Scientist: How does a small protein grip a site where greasy side chains lie beside an exposed strand edge and a scattering of charges, and still stay soluble? The target is the outer-membrane lipoprotein LolB from a Betaproteobacteria bacterium.

Target sequence: MMRRMKQAWMRVALAVSLLTTGCVSPRVQEAGTLQGRLALKVAATAALPERQLSALFALGGNASQGFLELSTPLGLTLATAKWQPGRVELRTPQESMVLDDLNALAQRTLGEPMPLGAVFAWLRGRAWDQAPYEVTEGNAREPLTFEQLGWKVDLRRFAQGVLTAQRPGEPAVTLQARWDRHP

Starting minibinder, 67 residues: SDANIAAIIGLLISLLLAPFVKDPKEKKKLKDRAYFNLKYLRKNGYEIIFDGKELDDEAFKEFFKNN

Predicted starting complex, target first:
């Protein structure tokens, strides 16, 4: 009787500790959120002038559970994604405000997909593991610049919270991300 | 996996941009890519909720019909 009660109490204490650790882990992961600014520059063509789209982003979690929020520079939420095992929630709040930058982007860049899985990996400071890449500066363990999926990716300033990627062509496209490190 | 995240973000961006695309040819390209990402995610066991409602084939067609 006494040993079974002690073992049950010890298992309850362990479970509480694991639950507490689990709760702290999600909150710590939220504190490790990558927050910053994205800028997409689309070069001028004969038909259209140069365009730049700017957005704020918040990216947290990992491939199994996480979130992405995109907003205007003034803080208006444009889109959110939350994912967890078996479930994805997407929102695009419908506002009457139509942003000229979104309209211009939609007209210039549609039909040529951004390699978004690759961009997600680049924002984590690495090449995407689902496609081949060629290191142009640095080495395979610590690439500084590399080419992947037709983009020239520059990680030389990643420690300072900067990512630059360029896709040559017509129009040429430049992606620039800037973020703060979080405790 | 990173492929799932790519499909999630690709679908999100397609749904965000759809109301602003006026060219029927470009709208069709956007719709086709969105549907590819939707099918990929559902094949991999995800339930997709868009603006509070399940995004099944009927809801997807209705969204692009109205936007």
């Amino acid at each position: 009787m006494m040993r079974r009660m002690k073992q049950a109490w010890m298992r309850v204490a362990l479970a509480v500790s694991l639950l507490t650790t689990g709760c702290v882990s999600p909150r710590v992961q939220e504190a490790g959120t990558l927050q910053g600014r994205l800028a997409l520059k689309v070069a001028a063509t004969a038909a259209l002038p140069e365009r730049q789209l700017s957005a704020l982003f918040a990216l947290g979690g990992n491939a199994s559970q996480g979130f992405l929020e995109l907003s205007t520079p003034l803080g208006l939420t444009l889109a959110t994604a939350k994912w967890q095992p078996g479930r994805v929630e997407l929102r695009t709040p419908q506002e009457s405000m139509v942003l000229d930058d979104l309209n211009a982007l939609a007209q210039r860049t549609l039909g040529e997909p951004m390699p978004l899985g690759a961009v997600f990996a680049w924002l984590r400071g690495r090449a995407w593991d689902q496609a081949p890449y060629e290191v142009t500066e640095g080495n395979a363990r610590e690439p500084l610049t590399f080419e992947q999926l037709g983009w020239k990716v520059d990680l030389r300033r990643f420690a300072q919270g900067v990512l630059t990627a360029q896709r040559p062509g017509e129009p040429a496209v430049t992606l620039q991300a800037r973020w703060d490190r979080h405790p | 996996s990173d492929a799932n995240i790519a499909a999630i973000i690709g679908l999100l961006i397609s749904l965000l941009l759809a109301p602003f695309v006026k060219d029927p040819k470009e709208k069709k390209k956007l719709k086709d890519r969105a549907y590819f990402n939707l099918k990929y995610l559902r094949k991999n066991g995800y339930e997709i909720i868009f603006d509070g409602k399940e995004l099944d084939d009927e809801a997807f067609k209705e969204f692009f019909k109205n936007n």

Colleague: It has to bury nonpolar surface while finding partners for any polar groups it covers. Here the binder's first helix lies against the target's hydrophobic residues, and a binder strand pairs with the target's edge. All structures, and all verdicts on whether binding improves, weakens or holds, are computed rather than measured.

Scientist: With the starting design as the reference, what does Ala6Val + Ile9Leu do?

Colleague: It is computed to be neutral, so the reference stays. In the first helix, Val6 rests against target Gly117 and Trp128, where alanine only grazed Gly117. Leu9 keeps target Leu68 and Phe120 but loses Leu116. The gain and loss may cancel.

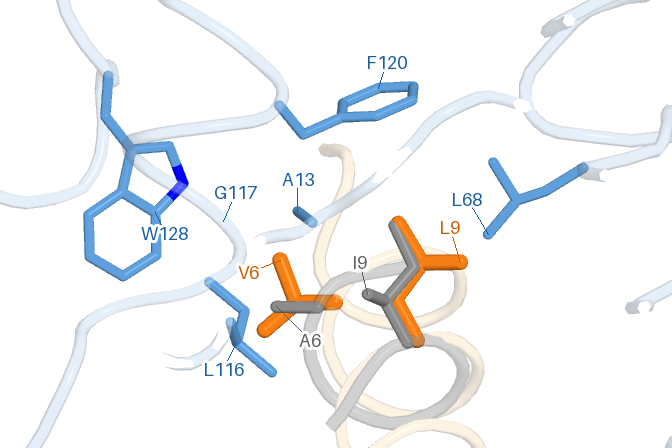
Ala6Val + Ile9Leu near target Leu68, Leu116, Phe120 and Trp128, with old side chains gray, new ones orange and target residues blue. Only one of the repeated predictions is pictured each time, with dashes for its possible hydrogen bonds; the description keeps to bonds found in a majority of the models.

Scientist: What about Glu26Lys + Gly45Ala?

Colleague: That pair is expected to hurt badly, and no reliable bound arrangement emerges. Glu26, in the second helix, lay against target Leu110, while loop residue Gly45 skimmed target Gly86. The charge reversal could matter, or the loop may need glycine's backbone freedom; the two cannot be separated.

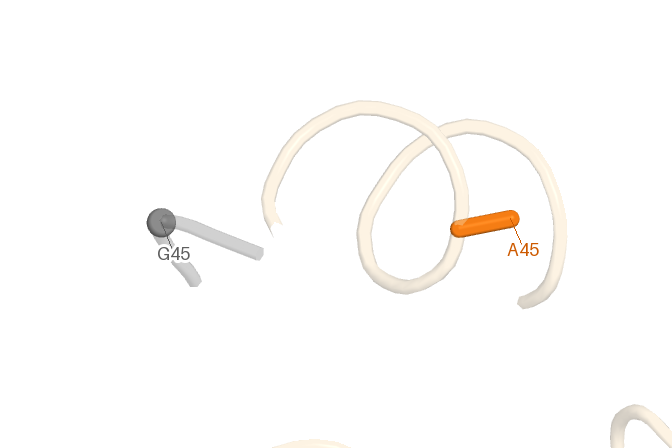
Gly45Ala laid onto the earlier design's pose, with no target residue close enough to draw.

Scientist: And Leu16Gly alone?

Colleague: It is computed to be strongly unfavorable. Leu16, in the first helix, contacts target Leu78 and Thr92, whereas glycine hardly reaches Thr92. Removing the side chain probably leaves a hollow, and glycine also tends to destabilize helices.

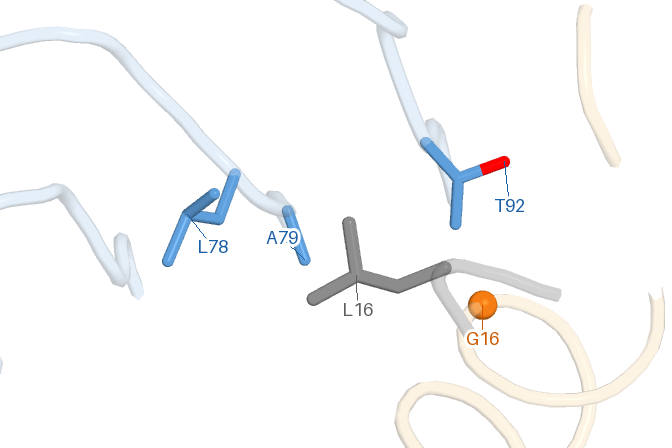
Leu16Gly with target Leu78, Ala79 and Thr92.

Scientist: How does Asn4Asp + Asp51Asn fare?

Colleague: Little change is expected. Position 4 has no lasting target contact either way. Just past the binder's strand, Asn51 retains aspartate's hydrogen bonds to the backbone of target Leu90 and Thr92, adds another to Thr92 and touches Gln94, without evident benefit.

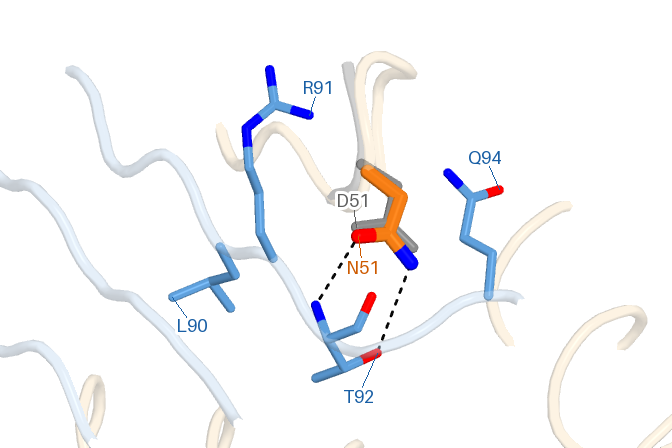
Asp51Asn with target Leu90, Thr92 and Gln94.

Scientist: What happens with Asp2Glu + Leu16Val?

Colleague: This variant is expected to hurt. Asp2 sat near the like charge of target Asp129, and Glu2 instead forms a salt bridge with Arg126, which looks useful. But Val16 gives up target Leu78, touching Thr92, Pro93 and Leu102. The shorter, beta-branched valine suits a helix less well and is the likelier culprit.

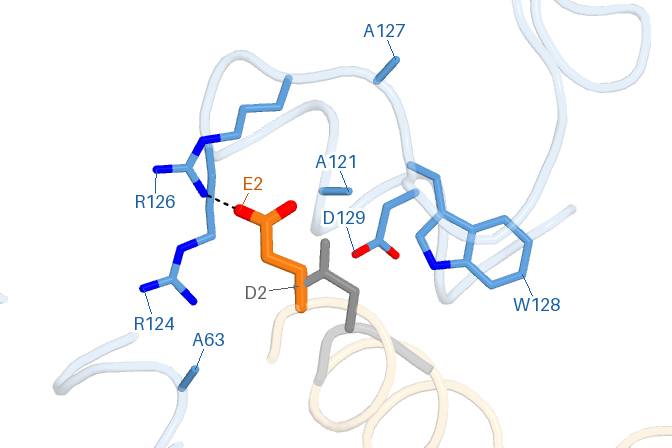
Asp2Glu with target Arg124, Arg126 and Asp129.

Scientist: And Ile8Met + Asp51Glu?

Colleague: The computed effect is negligible. Met8, in the first helix, covers target Trp83 and Val88 as isoleucine did. Glu51 preserves the bonds to the target's backbone and adds contacts with Arg91 and Thr92. Both positions seem to allow some latitude.

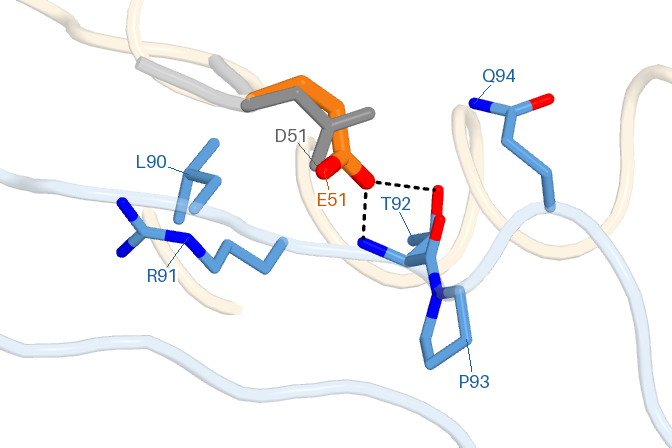
Asp51Glu with target Leu90, Arg91 and Thr92.

Scientist: What does Ile8Leu + Ile48Phe give?

Colleague: It is computed to be very unfavorable, with no dependable placement of the binder. Ile8 and the strand's Ile48 both met target Val88. Since methionine is tolerated at position 8, I suspect the bulky Phe48 crowds this junction, though neither replacement is isolated.

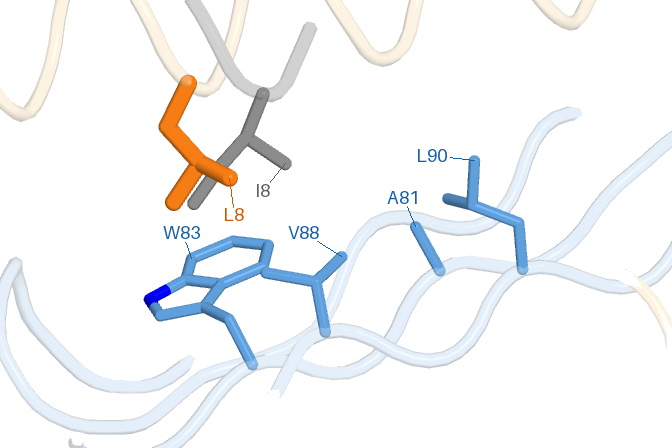
Ile8Leu with target Trp83, Val88 and Leu90.

Scientist: How about Leu12Tyr + Arg33His?

Colleague: These are expected to hurt considerably. Tyr12 keeps leucine's contacts with target Ala79, Thr80, Ala81 and Leu90, and hydrogen-bonds to the backbone of Thr80 and Arg91. However, the binder shifts, its Leu16 leaves target Leu78, and His33 in the second helix lacks arginine's bond to the target's Gly111 backbone. Tyrosine may be too large despite its new bonds.

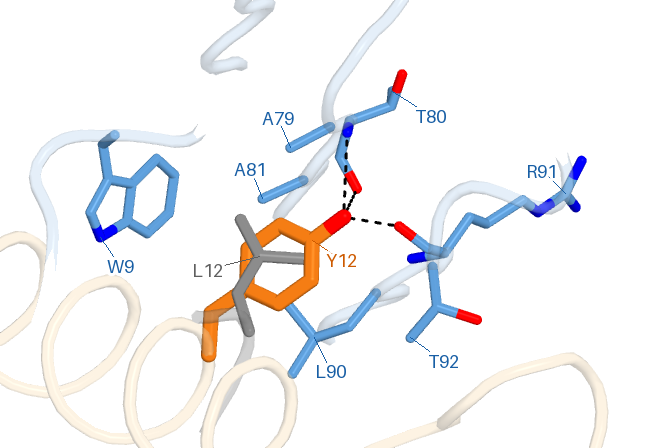
Leu12Tyr with target Ala79, Thr80, Leu90 and Arg91.

Scientist: What of Glu26Ala + Glu47Asp?

Colleague: Binding is expected to stay about level. Ala26 lets go of target Leu110. On the strand, Asp47 loses the salt bridge to target Arg87 but retains backbone pairing with Gly86 and Val88. Neither glutamate side chain appears essential.

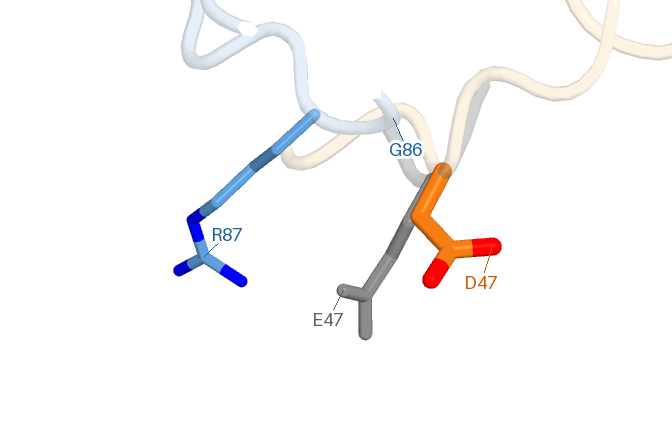
Glu47Asp with target Gly86 and Arg87.

Scientist: And Tyr46Lys?

Colleague: It is computed to make little difference. In the loop before the strand, tyrosine touches target Gly86, Arg87 and Val88; lysine loses only Arg87. Its long hydrocarbon stem may substitute adequately for the ring.

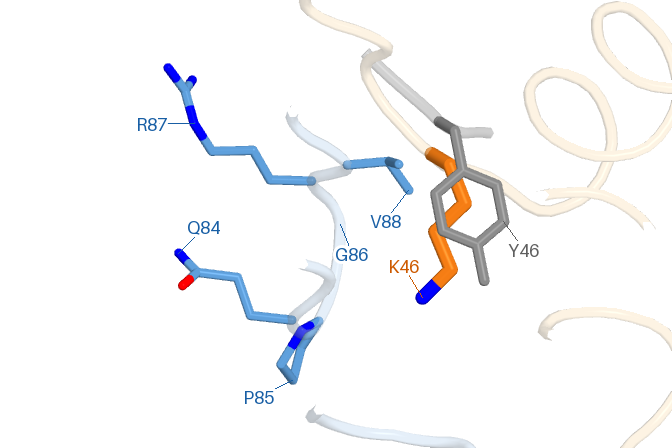
Tyr46Lys with target Gly86, Arg87 and Val88.

Scientist: What is the outcome for Leu16Phe + Arg33Thr?

Colleague: The combination is computed to be unfavorable. Phe16 keeps target Leu78 and Thr92 and reaches Leu102, but the binder moves, and Thr33 lacks the bond to target Gly111. Either could be responsible, as earlier variants altering these positions also fared poorly.

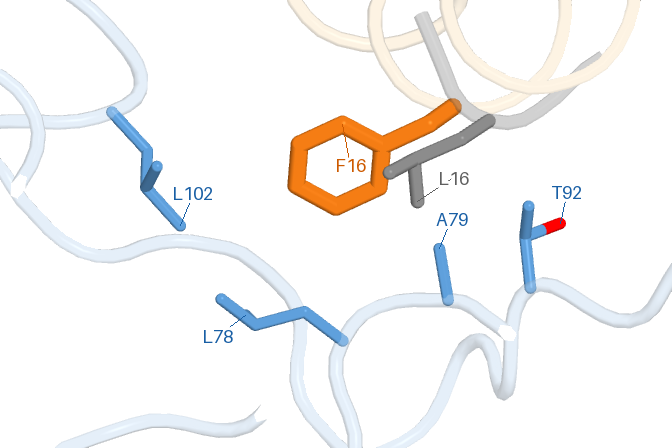
Leu16Phe with target Leu78, Thr92 and Leu102.

Scientist: What about Ile9Phe + Ile13Phe?

Colleague: This is expected to help, and it becomes the reference. Phe9 adds target Trp83 to isoleucine's Leu68, Leu116 and Phe120, while Phe13, a helical turn away, stays against Leu116. The rings plausibly fill this hydrophobic patch more completely, though the credit belongs to the pair.

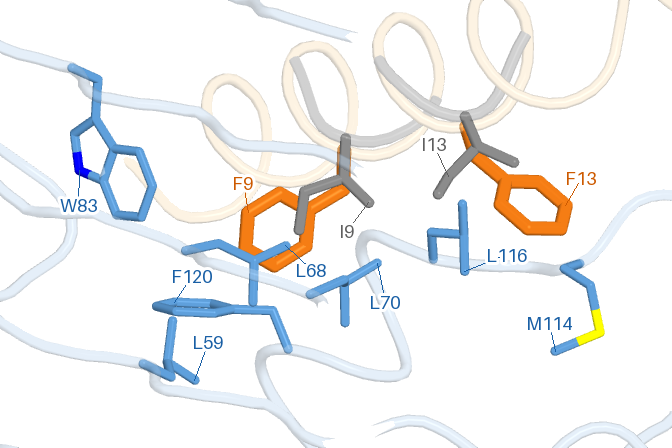
Ile9Phe + Ile13Phe with target Leu68, Trp83, Leu116 and Phe120.

Scientist: On that reference, what does Tyr46Phe do?

Colleague: No real change is computed. The ring still meets target Gly86, Arg87 and Val88, so the hydroxyl seems dispensable.

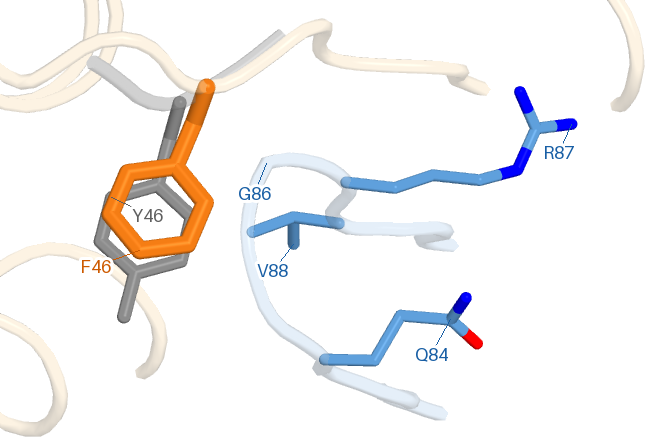
Tyr46Phe with target Gly86, Arg87 and Val88.

Scientist: And Leu17Gln + Asp51Asn?

Colleague: The pair is computed to be favorable, and both carry forward into a new reference. In the first helix, Leu17 touched target Leu102 and Ala106; Gln17 instead lies against Leu116 and hydrogen-bonds to the Met114 backbone. Asn51 again adds contacts with target Thr92 and Gln94. Its earlier neutral showing points toward glutamine, but that was with a different partner and reference.

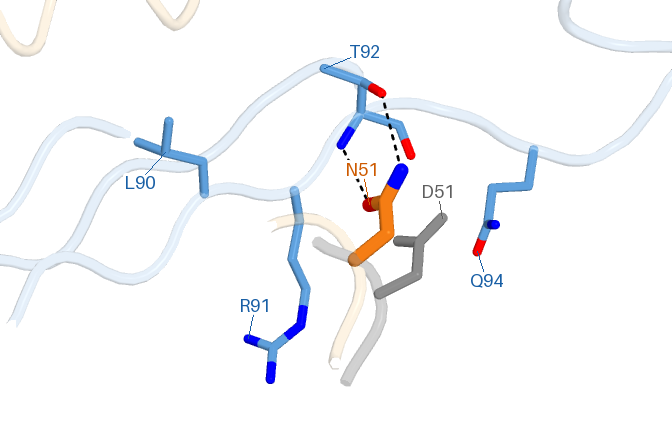
Asp51Asn with target Leu90, Arg91, Thr92 and Gln94.

Scientist: How does Ala3Asp + Phe50Lys compare?

Colleague: It is expected to hurt. Asp3, near the helix's start, gains a hydrogen bond to target Gln130. But the strand's Phe50 covered target Leu90 and Thr92, which lysine scarcely reaches, and Gln17 loses its bond to target Met114. Trading nonpolar cover for a charge probably outweighs the gain.

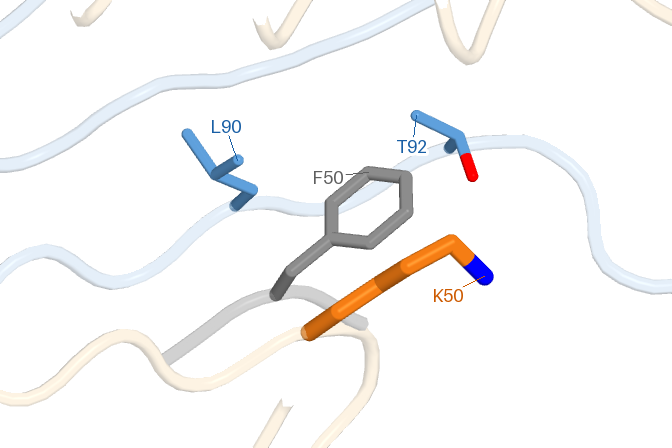
Phe50Lys with target Leu90 and Thr92.

Scientist: What about Ile5Glu?

Colleague: It is computed to be strongly favorable and joins the reference. Glu5, in the first helix, preserves isoleucine's contacts with target Ala63, Trp83 and Arg124, and adds salt bridges to Arg124 and Arg126. Its stem apparently supplies the packing while its carboxylate complements the arginines. Binder Asp2 gives up its own bridge to Arg124, and Ala6 gains a backbone hydrogen bond to target Trp128.

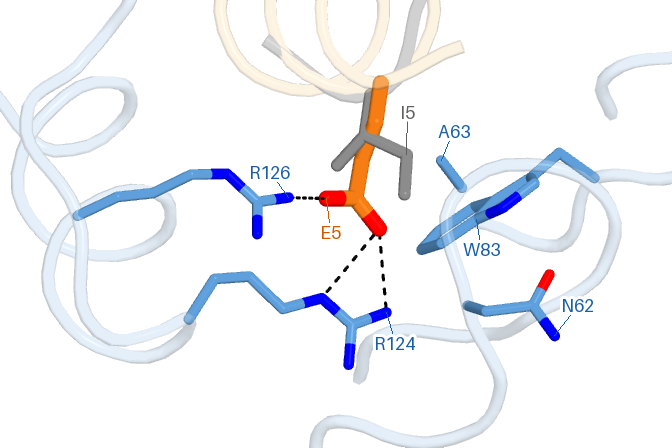
Ile5Glu with target Ala63, Trp83, Arg124 and Arg126.

Scientist: And Asp2Tyr + Phe13Leu?

Colleague: Together they are expected to hurt severely. Tyr2 loses aspartate's salt bridge to target Arg126. Phe13 had come to touch target Leu68, Leu116, Gly117 and Phe120, and leucine keeps only Leu116. The binder shifts, and Glu5 also parts from Arg126. Charge pairing and hydrophobic filling suffer together, so the blame cannot be divided.

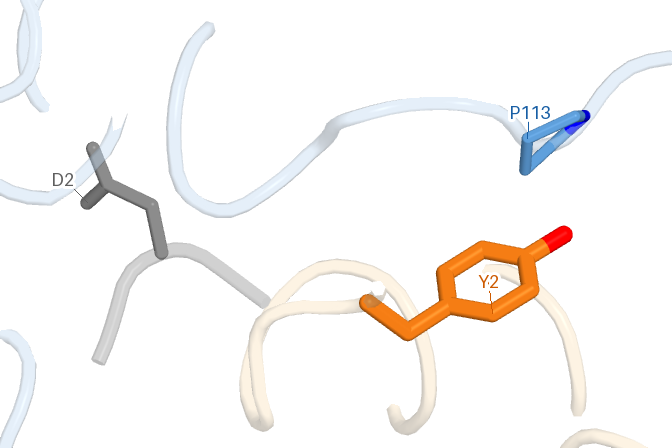
Asp2Tyr near target Pro113, with the old binder laid onto the new pose.

Scientist: What does Phe36Tyr do?

Colleague: It is computed to be essentially neutral and is not kept. Either ring, on the second helix, merely brushes target Gln130, so the hydroxyl has little to engage.

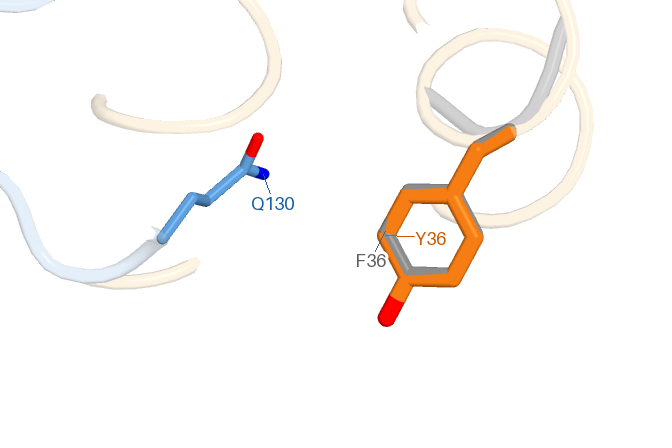
Phe36Tyr with target Gln130.

Scientist: Which design comes out best overall?

Colleague: The one carrying Ile5Glu + Ile9Phe + Ile13Phe + Leu17Gln + Asp51Asn. It is predicted to bind far better than the start, with a confidently modelled interface.

Final sequence: SDANEAAIFGLLFSLLQAPFVKDPKEKKKLKDRAYFNLKYLRKNGYEIIFNGKELDDEAFKEFFKNN

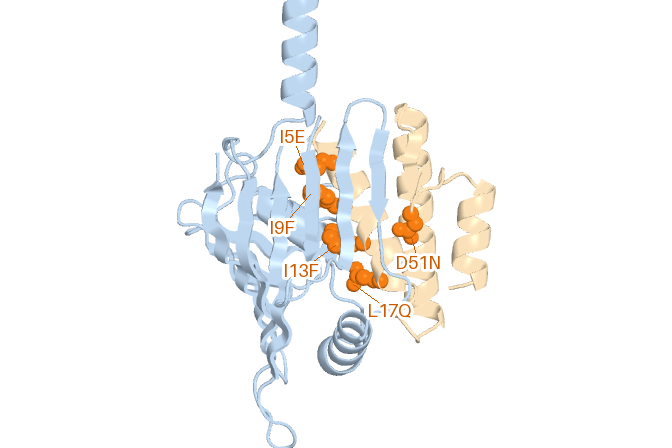
The final complex, with the target pale blue, the binder pale orange and side chains that differ from the start as orange spheres.

Scientist: So what does this target want from a binder?

Colleague: The predictions favor a helix with a hydrophobic face and an acidic tip. That means phenylalanines at binder positions 9 and 13 against target Leu68 and Phe120, leucines at 12 and 16, and isoleucine or methionine at 8. Glu5, supported by Asp2, answers the target's Arg124 and Arg126, and Gln17 offers a hydrogen bond to its Met114 backbone.

They also favor keeping the binder's backbone at positions 47 to 51 paired with the target's edge from Gly86 to Leu90, with Ile48 and Phe50 providing nonpolar cover. Positions 36, 46, 47 and 51 tolerate some variation.

The clearest thing to avoid is stripping away the Leu16 side chain. Paired replacements also caution against larger rings at 12, 16 or 48, valine at 16, shrinking Phe13, lysine at 26 or 50, and giving up Gly45 or Arg33. Extra hydrogen bonds do not reliably improve predicted binding, especially when the surrounding fit is disturbed.